User: How can an antibody grip a surface where charged side chains lie right beside aromatic and aliphatic ones? My target is a Rha family transcriptional regulator from Clostridioides difficile, and my binder is an antibody Fv.

Target: MKDLKIVKVNNKLTTDSRDIALMVEKEHKILLRDIRNYINQMEEANKNMSTDLYPSDYFIENTYLDDYKREKPCYAITKIGCDFIANKMTGIKGTAFTGIYTKKI

Starting design: VH: QVQLQQWGAGLLKPSETLSLTCAVYGGSFSGSLISWIRQPPGKGLEWIGEIHDKGSTDYNPSLKSRVTMSVDTSKNQFSLKVSSVTAADTAVYFCARLSMKLRALAVWGKGTTVTVSS VL: QSVLTQPPSASGTPGQRVSISCSGSSSNIGLFSVWWYQQLPGTAPKLLIFGNNNRPSGVPDRFSGSKSGTSASLAISGLRSEDEADYYCAAYSFSLQADVFGTGTKVTVL

This is the structural model for those sequences.
């Protein structure tokens, strides 16, 4: 059973990108790459389409210690960040992720 | 005490593949997280990437397309390959092991000088 | 080139105090621990400070580190001729997805 732990970061309810990666059966490094792409696309939309998007409303840069005690990057992902990721997914994994996080956040 | 010994080819021509080896001795091989770092002549240090004893890697994105790291657990050795070298790859190359207690690269090899001819 | 900026040089006479700054950003020093390395001429770097301000065993207490916001500092009190070396700060960079070393500072003992 995969679970989403809710942690408060910057006074926002968030879940760790590692937990989301496990839930959707994606390598954490791949999820981090996807999120970086989403952030780049938000910034490009702001420049080219006159939007006013703030990536930190969705994805808050954070850190964790891996099994070798190496400091590594992750994201604390807000509710609207989870909405964003879920809208990029299809099928059983996307449905399960959406069903779980909407009950928790 | 864990120690690192390095070796490999020191003189290369452009387009060749750089190949270096780092052996772990004097302590436990298990739990090794090895970084490779290079230092061009008269310049600072650049992190190339890391590999742990189970083979998982993380590469500097600026070099990722040309870098491969591997581990041979039967020999307690880690390897670095950098493909398609140019003069910009001329440097002293170090391997270093992370200390879990210190959360920092605490044990360093002595370095291997690699020169790419023009 | 590097996102961690250090002065290129610093100098002092024996017994003086020398400080070396390391200027970074919220994506590196502001988020990750800072290390300091000493590199004597012709040798590999040696770990001097870890976790912002801790000394490994064998490093004299005249070396101290600190961190404030997005900047870090190494101080050498009671400067000795054997301290003549290059000094590098280091931290992980979220934006570069890599460890980054500072630009380096050559300390000269006059």
């Amino acid at each position: 059973m995969k679970d989403l732990k809710i942690v408060k970061v910057n006074n926002k309810l968030t879940t760790d990108s590692r937990d989301i990666a496990l839930m959707v059966e994606k390598e954490h490094k791949i999820l981090l790459r996807d999120i970086r792409n989403y952030i780049n696309q938000m910034e490009e939309a702001n420049k080219n389409m006159s939007t006013d998007l703030y990536p930190s409303d969705y994805f808050i840069e954070n850190t964790y210690l891996d099994d070798y005690k190496r400091e590594k990057p992750c994201y604390a992902i807000t509710k609207i960040g989870c909405d964003f990721i879920a809208n990029k997914m299809t099928g059983i994994k996307g449905t399960a992720f959406t069903g779980i996080y909407t009950k928790k956040i | 005490q864990v120690q690192l010994q390095q070796w490999g080819a020191g003189l290369l021509k452009p387009s060749e593949t750089l190949s270096l080896t780092c052996a772990v001795y004097g302590g436990s091989f298990s739990g090794s997280l090895i970084s490779w770092i290079r230092q061009p002549p008269g310049k600072g240090l650049e992190w190339i990437g890391e590999i742990h004893d189970k083979g998982s890697t993380d590469y500097n994105p600026s070099l990722k397309s040309r870098v491969t790291m591997s581990v041979d657990t039967s020999k307690n050795q880690f390897s670095l390959k950098v493909s398609s070298v140019t003069a910009a790859d001329t440097a002293v190359y170090f391997c270093a092991r992370l200390s879990m207690k210190l959360r920092a690269l605490a044990v360093w090899g002595k370095g291997t000088t690699v020169t790419v001819s023009s | 080139q590097s996102v961690l900026t250090q002065p290129p040089s610093a100098s002092g006479t024996p017994g003086q105090r020398v400080s070396i700054s390391c200027s970074g950003s919220s994506s590196n020093i502001g988020l990750f621990s800072v290390w300091w390395y000493q590199q004597l001429p012709g040798t590999a770097p040696k770990l001097l400070i870890f976790g912002n301000n801790n000394r490994p065993s064998g490093v004299p207490d005249r070396f101290s580190g600190s961190k404030s916001g997005t900047s870090a500092s190494l101080a050498i009190s009671g400067l000795r001729s054997e301290d003549e070396a290059d000094y590098y700060c280091a931290a992980y960079s979220f934006s570069l997805q890599a460890d980054v070393f500072g630009t380096g500072t050559k300390v000269t003992v006059l």

Advisor: It has to cover the nonpolar patches while giving partners to the charges it buries. Here the site is mostly strand, with target Y68 in a loop and target K29 and R36 in helices. All structures and outcomes that follow are a model's predictions, plausible but never measured.

Numbering is sequential along each chain. Each variant is built on, and compared with, the best design so far, called the reference.

User: Is heavy E50M/R103V worth synthesizing for tighter binding?

Advisor: No, it is predicted to bind far worse. Heavy E50 forms salt bridges with target R70 and K72, while heavy R103 rests against target L65. The variant has no reliable bound structure. Methionine cannot replace those charge pairs, a plausible cause, though either edit could contribute.

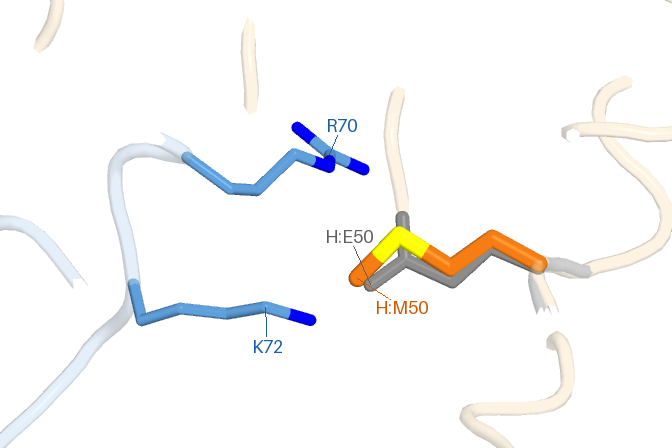
Heavy E50M is overlaid on the reference pose, with the old side chain gray, the new one orange, and target R70 and K72 blue. The close-ups each come from a single predicted structure, whose polar contacts are dashed; a bond that most other predictions lack is treated as absent in the text.

User: Would you label light S27L/F94I a gain, a loss or neutral?

Advisor: A large predicted loss. Light S27 only grazes target E61, but light F94, in CDR-L3, lies against target E61, P73, C74 and Y75. The model cannot place the variant with confidence. Isoleucine may be a poor substitute for that broad ring.

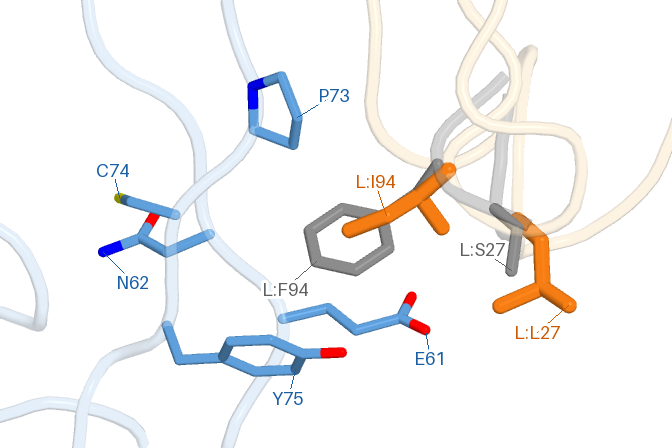
Light S27L/F94I is overlaid on the reference pose beside target E61, P73, C74 and Y75.

User: What consequence does heavy G31L/H52G have?

Advisor: Predicted binding becomes much weaker. Heavy position 31 hardly reaches target Y68 with either residue. Heavy H52 packs against that tyrosine, and glycine gives up most of the contact, which may explain the drop. Heavy E50 and D58 also lose their salt bridges to target K72, and new contacts elsewhere do not compensate.

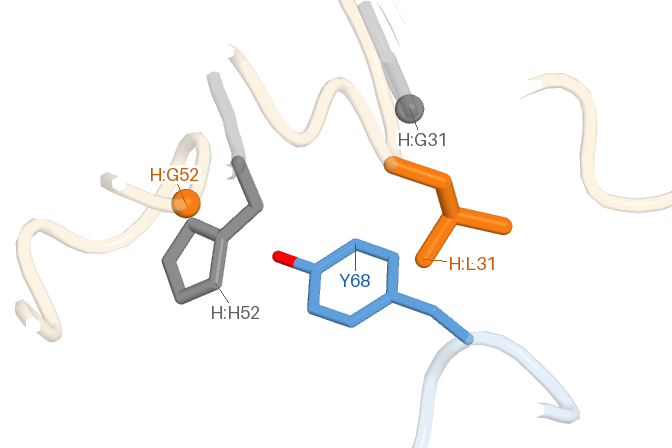
Heavy G31L/H52G is shown with target Y68.

User: Does heavy S32G with light Q97R make the binder less effective?

Advisor: Yes, it is predicted to be less effective. Light Q97 hydrogen-bonds to target R36. Arginine keeps the packing there but replaces the bond with two neighboring positive charges, which probably repel. Heavy position 32 stays at the fringe of target Y68, while heavy R103 shifts from target L65 to K69.

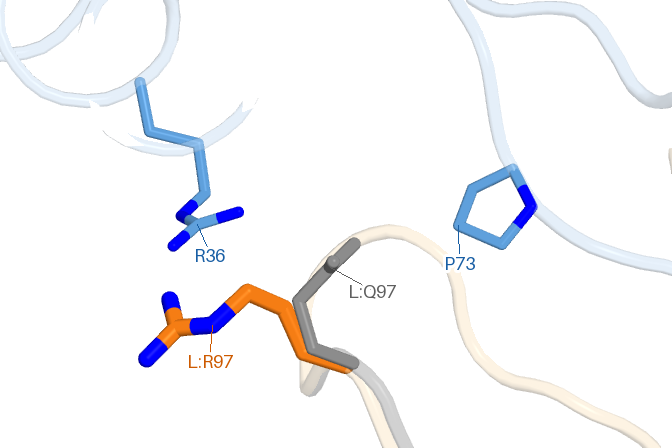
Light Q97R is shown with target R36 and P73.

User: Does heavy R103V with light F32Y hold on as well as the reference?

Advisor: No, its modelled hold is far weaker. Light F32, in CDR-L1, covers target T63, E71, K72 and P73, and the variant has no dependable pose. The added hydroxyl may fit badly there, or valine may miss heavy R103's contact with target L65.

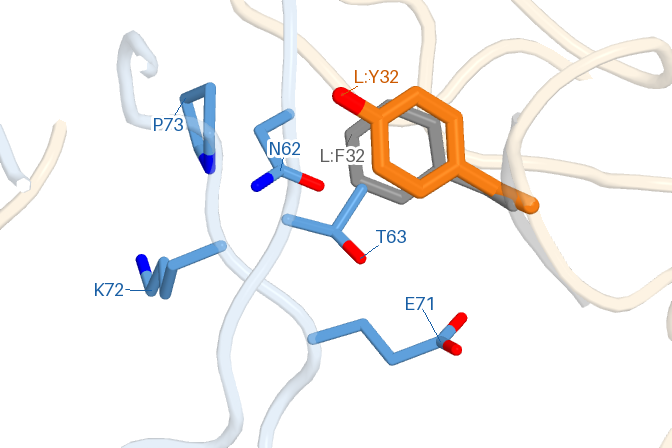
Light F32Y is overlaid on the reference pose near target T63, E71, K72 and P73.

User: Would heavy T57F/L98E be worth making?

Advisor: No, expect much weaker binding. Heavy T57 only brushes target K29, whereas heavy L98, in CDR-H3, sits against target Y68 and R70. Glutamate might seem a partner for that arginine, but burying a charge in place of leucine can be costly. That remains a guess, since the variant's placement is uncertain.

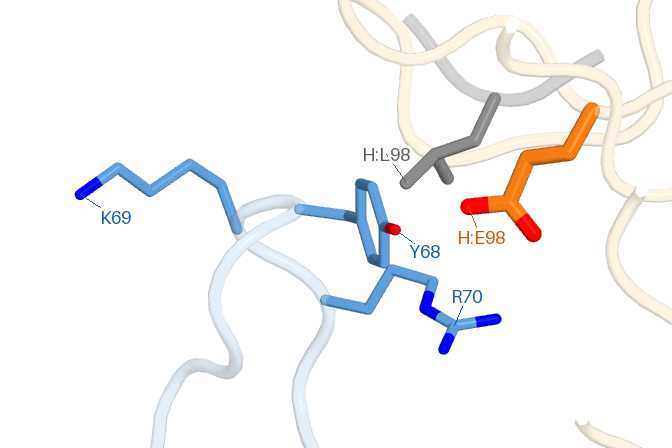
Heavy L98E is shown with target Y68, K69 and R70.

User: Gain, loss or neutral for light F32Y/Y92A?

Advisor: A large computed loss. Both original rings touch target P73, and no convincing complex emerges after the edits. Light F32Y has now appeared in two poor variants, which casts suspicion on it without isolating it.

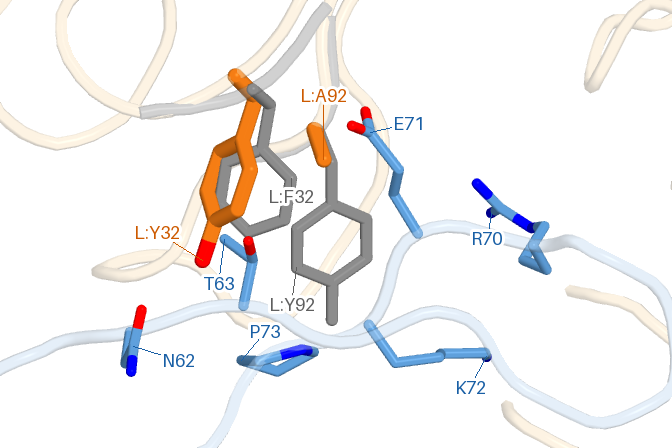
Light F32Y/Y92A is overlaid on the reference pose near target T63 and R70 through P73.

User: What does heavy L33Y with light F94Y do to binding?

Advisor: It becomes far weaker in the prediction. Heavy L33 nestles against target Y68 and R70, and light F94 covers the patch around target P73. Both edits add bulk and a hydroxyl, so crowding is possible, but there is no trustworthy pose to check.

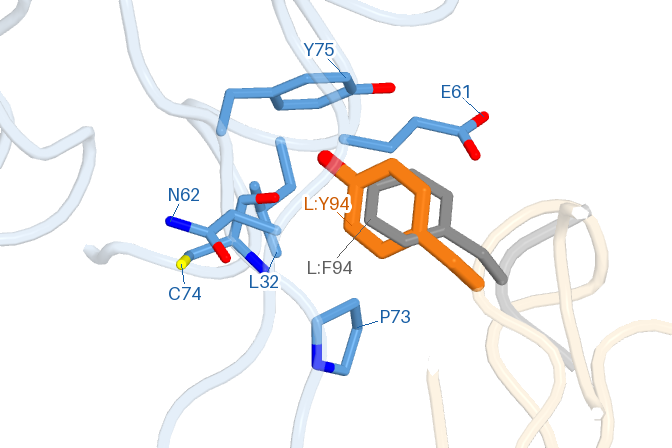
Light F94Y is overlaid on the reference pose beside target L32, E61 and P73 through Y75.

User: Does heavy L33V with light S27N reduce the binder's effectiveness?

Advisor: Yes, predicted binding is weaker. At heavy position 33, valine still reaches target Y68 but no longer R70, and heavy E50 also stops packing against that arginine. Light position 27 remains marginal to target E61, so the shortened heavy side chain is the likelier cause.

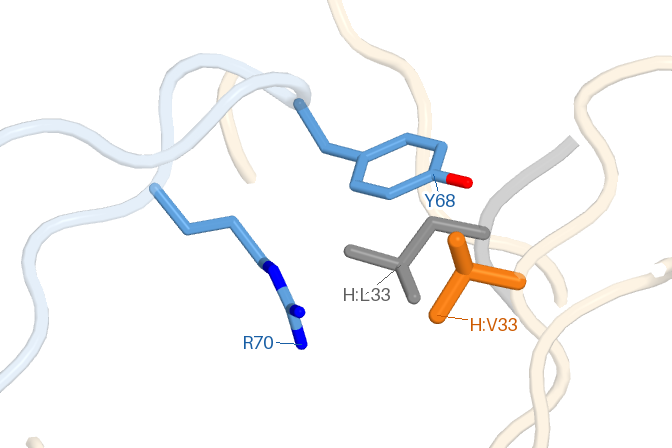
Heavy L33V is shown with target Y68 and R70.

User: Does light L31F/F32H keep the same grip?

Advisor: No, the predicted grip is much poorer. Light L31 lies on target E61 and T63, and light F32 spans target T63 and E71 through P73. The new contacts cannot be read reliably. A bulkier residue beside a smaller, more polar ring may spoil the fit across these strands.

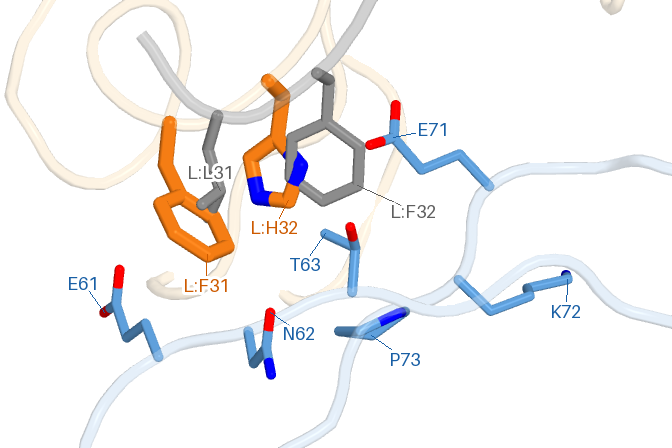
Light L31F/F32H is overlaid on the reference pose with target E61 through T63 and E71 through P73.

User: Is heavy H52N with light S33T worth synthesizing?

Advisor: Yes, likely so: it is predicted to bind better and becomes the reference. Light T33 keeps serine's hydrogen bonds to target E71, including the backbone one, and adds packing, presumably through its extra methyl group. Heavy N52 still lies against target Y68, which gains packing from heavy D53 and loses it from heavy L98. The credit could belong to either edit.

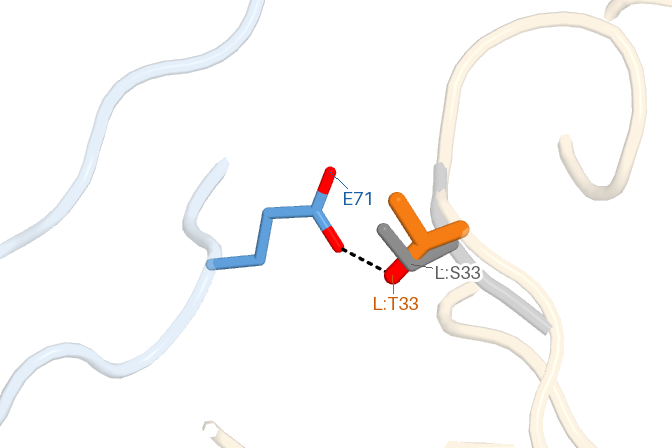
Light S33T is shown with target E71.

User: How would you label light N54Q/Y92R?

Advisor: Neutral in the prediction, so the reference stays. Light position 54 has no lasting target contact either way. Light R92 gives up tyrosine's packing against target P73 and brings a positive charge near target R70. Both changes look unfavorable, so the contacts do not explain this tolerance.

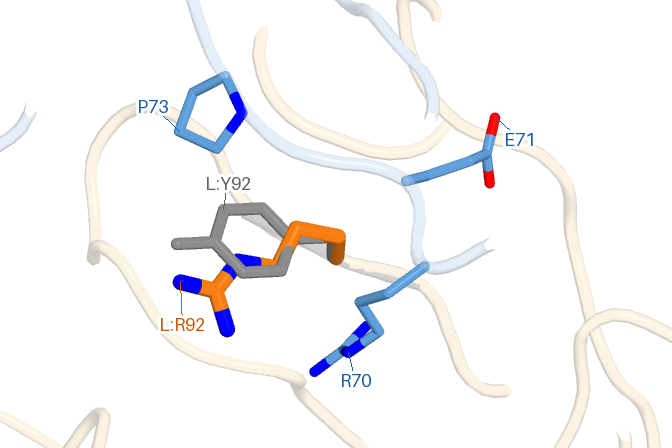
Light Y92R is shown with target R70, E71 and P73.

User: What follows from heavy M100I/R103G?

Advisor: Modelled binding becomes much weaker. Heavy M100 reaches target Y68 and K69, but isoleucine keeps only Y68. Glycine at heavy position 103 loses target L65 and merely skims target Y68 through R70. The salt bridge from heavy E50 to target K72 also disappears. CDR-H3 seems to need longer side chains at one or both positions.

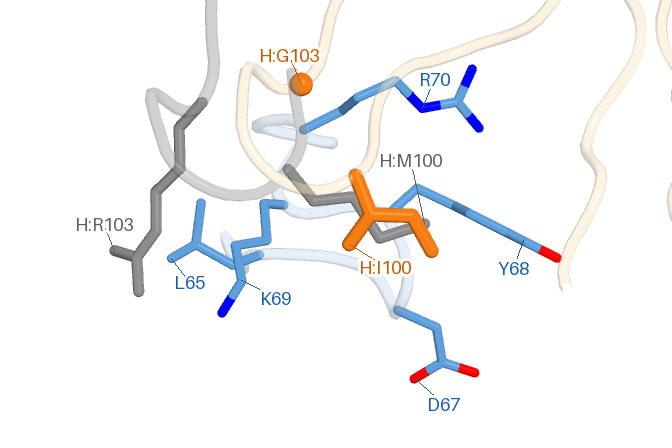
Heavy M100I/R103G is shown with target L65 and D67 through R70.

User: Does heavy E50A with light F32N leave the binder less effective?

Advisor: Yes, far less, according to the model. Alanine cannot form heavy E50's salt bridges with target R70 and K72, and asparagine lacks the ring that light F32 spreads over the strands. No credible bound arrangement emerges, and either loss might be enough.

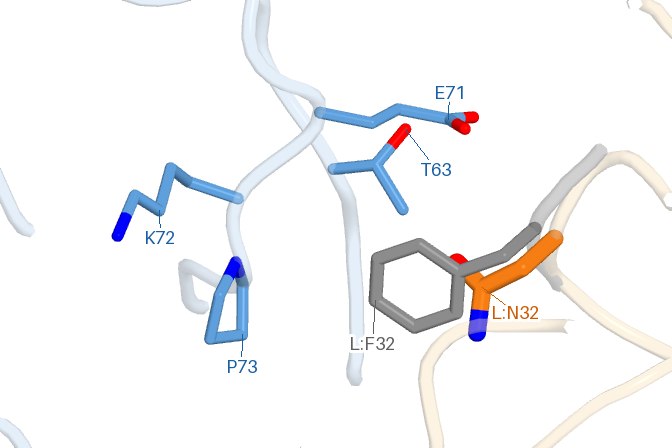
Light F32N is overlaid on the reference pose with target T63, E71, K72 and P73.

User: Does heavy M100Q with light Q97E hold the target as well as before?

Advisor: Yes, and it is predicted to hold better, so it becomes the reference. Light E97 forms a salt bridge with target R36 where glutamine made a hydrogen bond. Light F94 also gains packing and a backbone hydrogen bond with that arginine. Heavy Q100 preserves methionine's contacts with target Y68 and K69. Charge pairing would fit both this result and the weaker light Q97R variant, though neither edit appears alone.

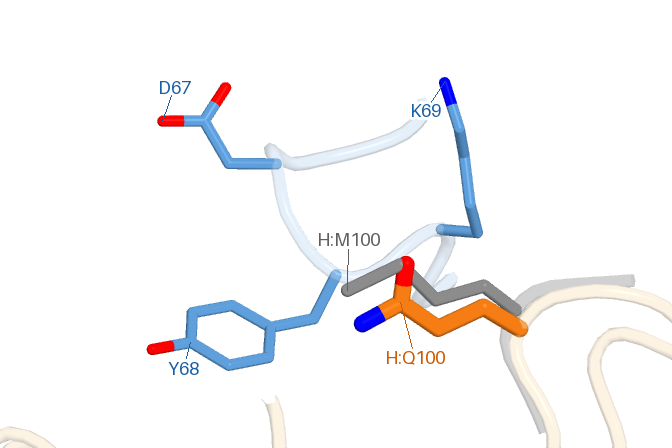
Heavy M100Q is shown with target D67, Y68 and K69.

User: Which design comes out best overall?

Advisor: The one carrying heavy H52N/M100Q and light S33T/Q97E. It is predicted to bind far better than the start, with a confidently modelled interface.

Final design: VH: QVQLQQWGAGLLKPSETLSLTCAVYGGSFSGSLISWIRQPPGKGLEWIGEINDKGSTDYNPSLKSRVTMSVDTSKNQFSLKVSSVTAADTAVYFCARLSQKLRALAVWGKGTTVTVSS VL: QSVLTQPPSASGTPGQRVSISCSGSSSNIGLFTVWWYQQLPGTAPKLLIFGNNNRPSGVPDRFSGSKSGTSASLAISGLRSEDEADYYCAAYSFSLEADVFGTGTKVTVL

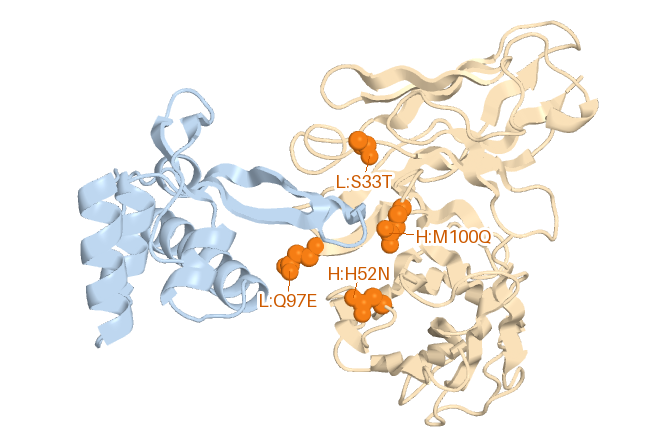
The whole final complex shows the target pale blue, the binder pale orange, and side chains that differ from the start as orange spheres.

User: So what does this target want from a binder?

Advisor: The predictions favor acidic partners for its basic residues: heavy E50 for target R70 and K72, heavy D58 for target K72, light D99 for target R70, and light E97 for target R36.

Over the strands, they favor leucine at light 31, phenylalanine at light 32 and 94, and threonine at light 33 to bond with and pack against target E71. Around target Y68 through R70, they favor leucine at heavy 33 and 98, polar contacts from heavy N52 and D53, and a long, unbranched side chain at heavy 100, with heavy R103 reaching target L65.

Because the edits come in pairs, these preferences are inferences. The predictions argue against removing heavy E50's charge, putting a positive charge at light 97, replacing either phenylalanine even with tyrosine, or cutting back heavy 33, 52 or 103. Light 54 and 92 appear more tolerant.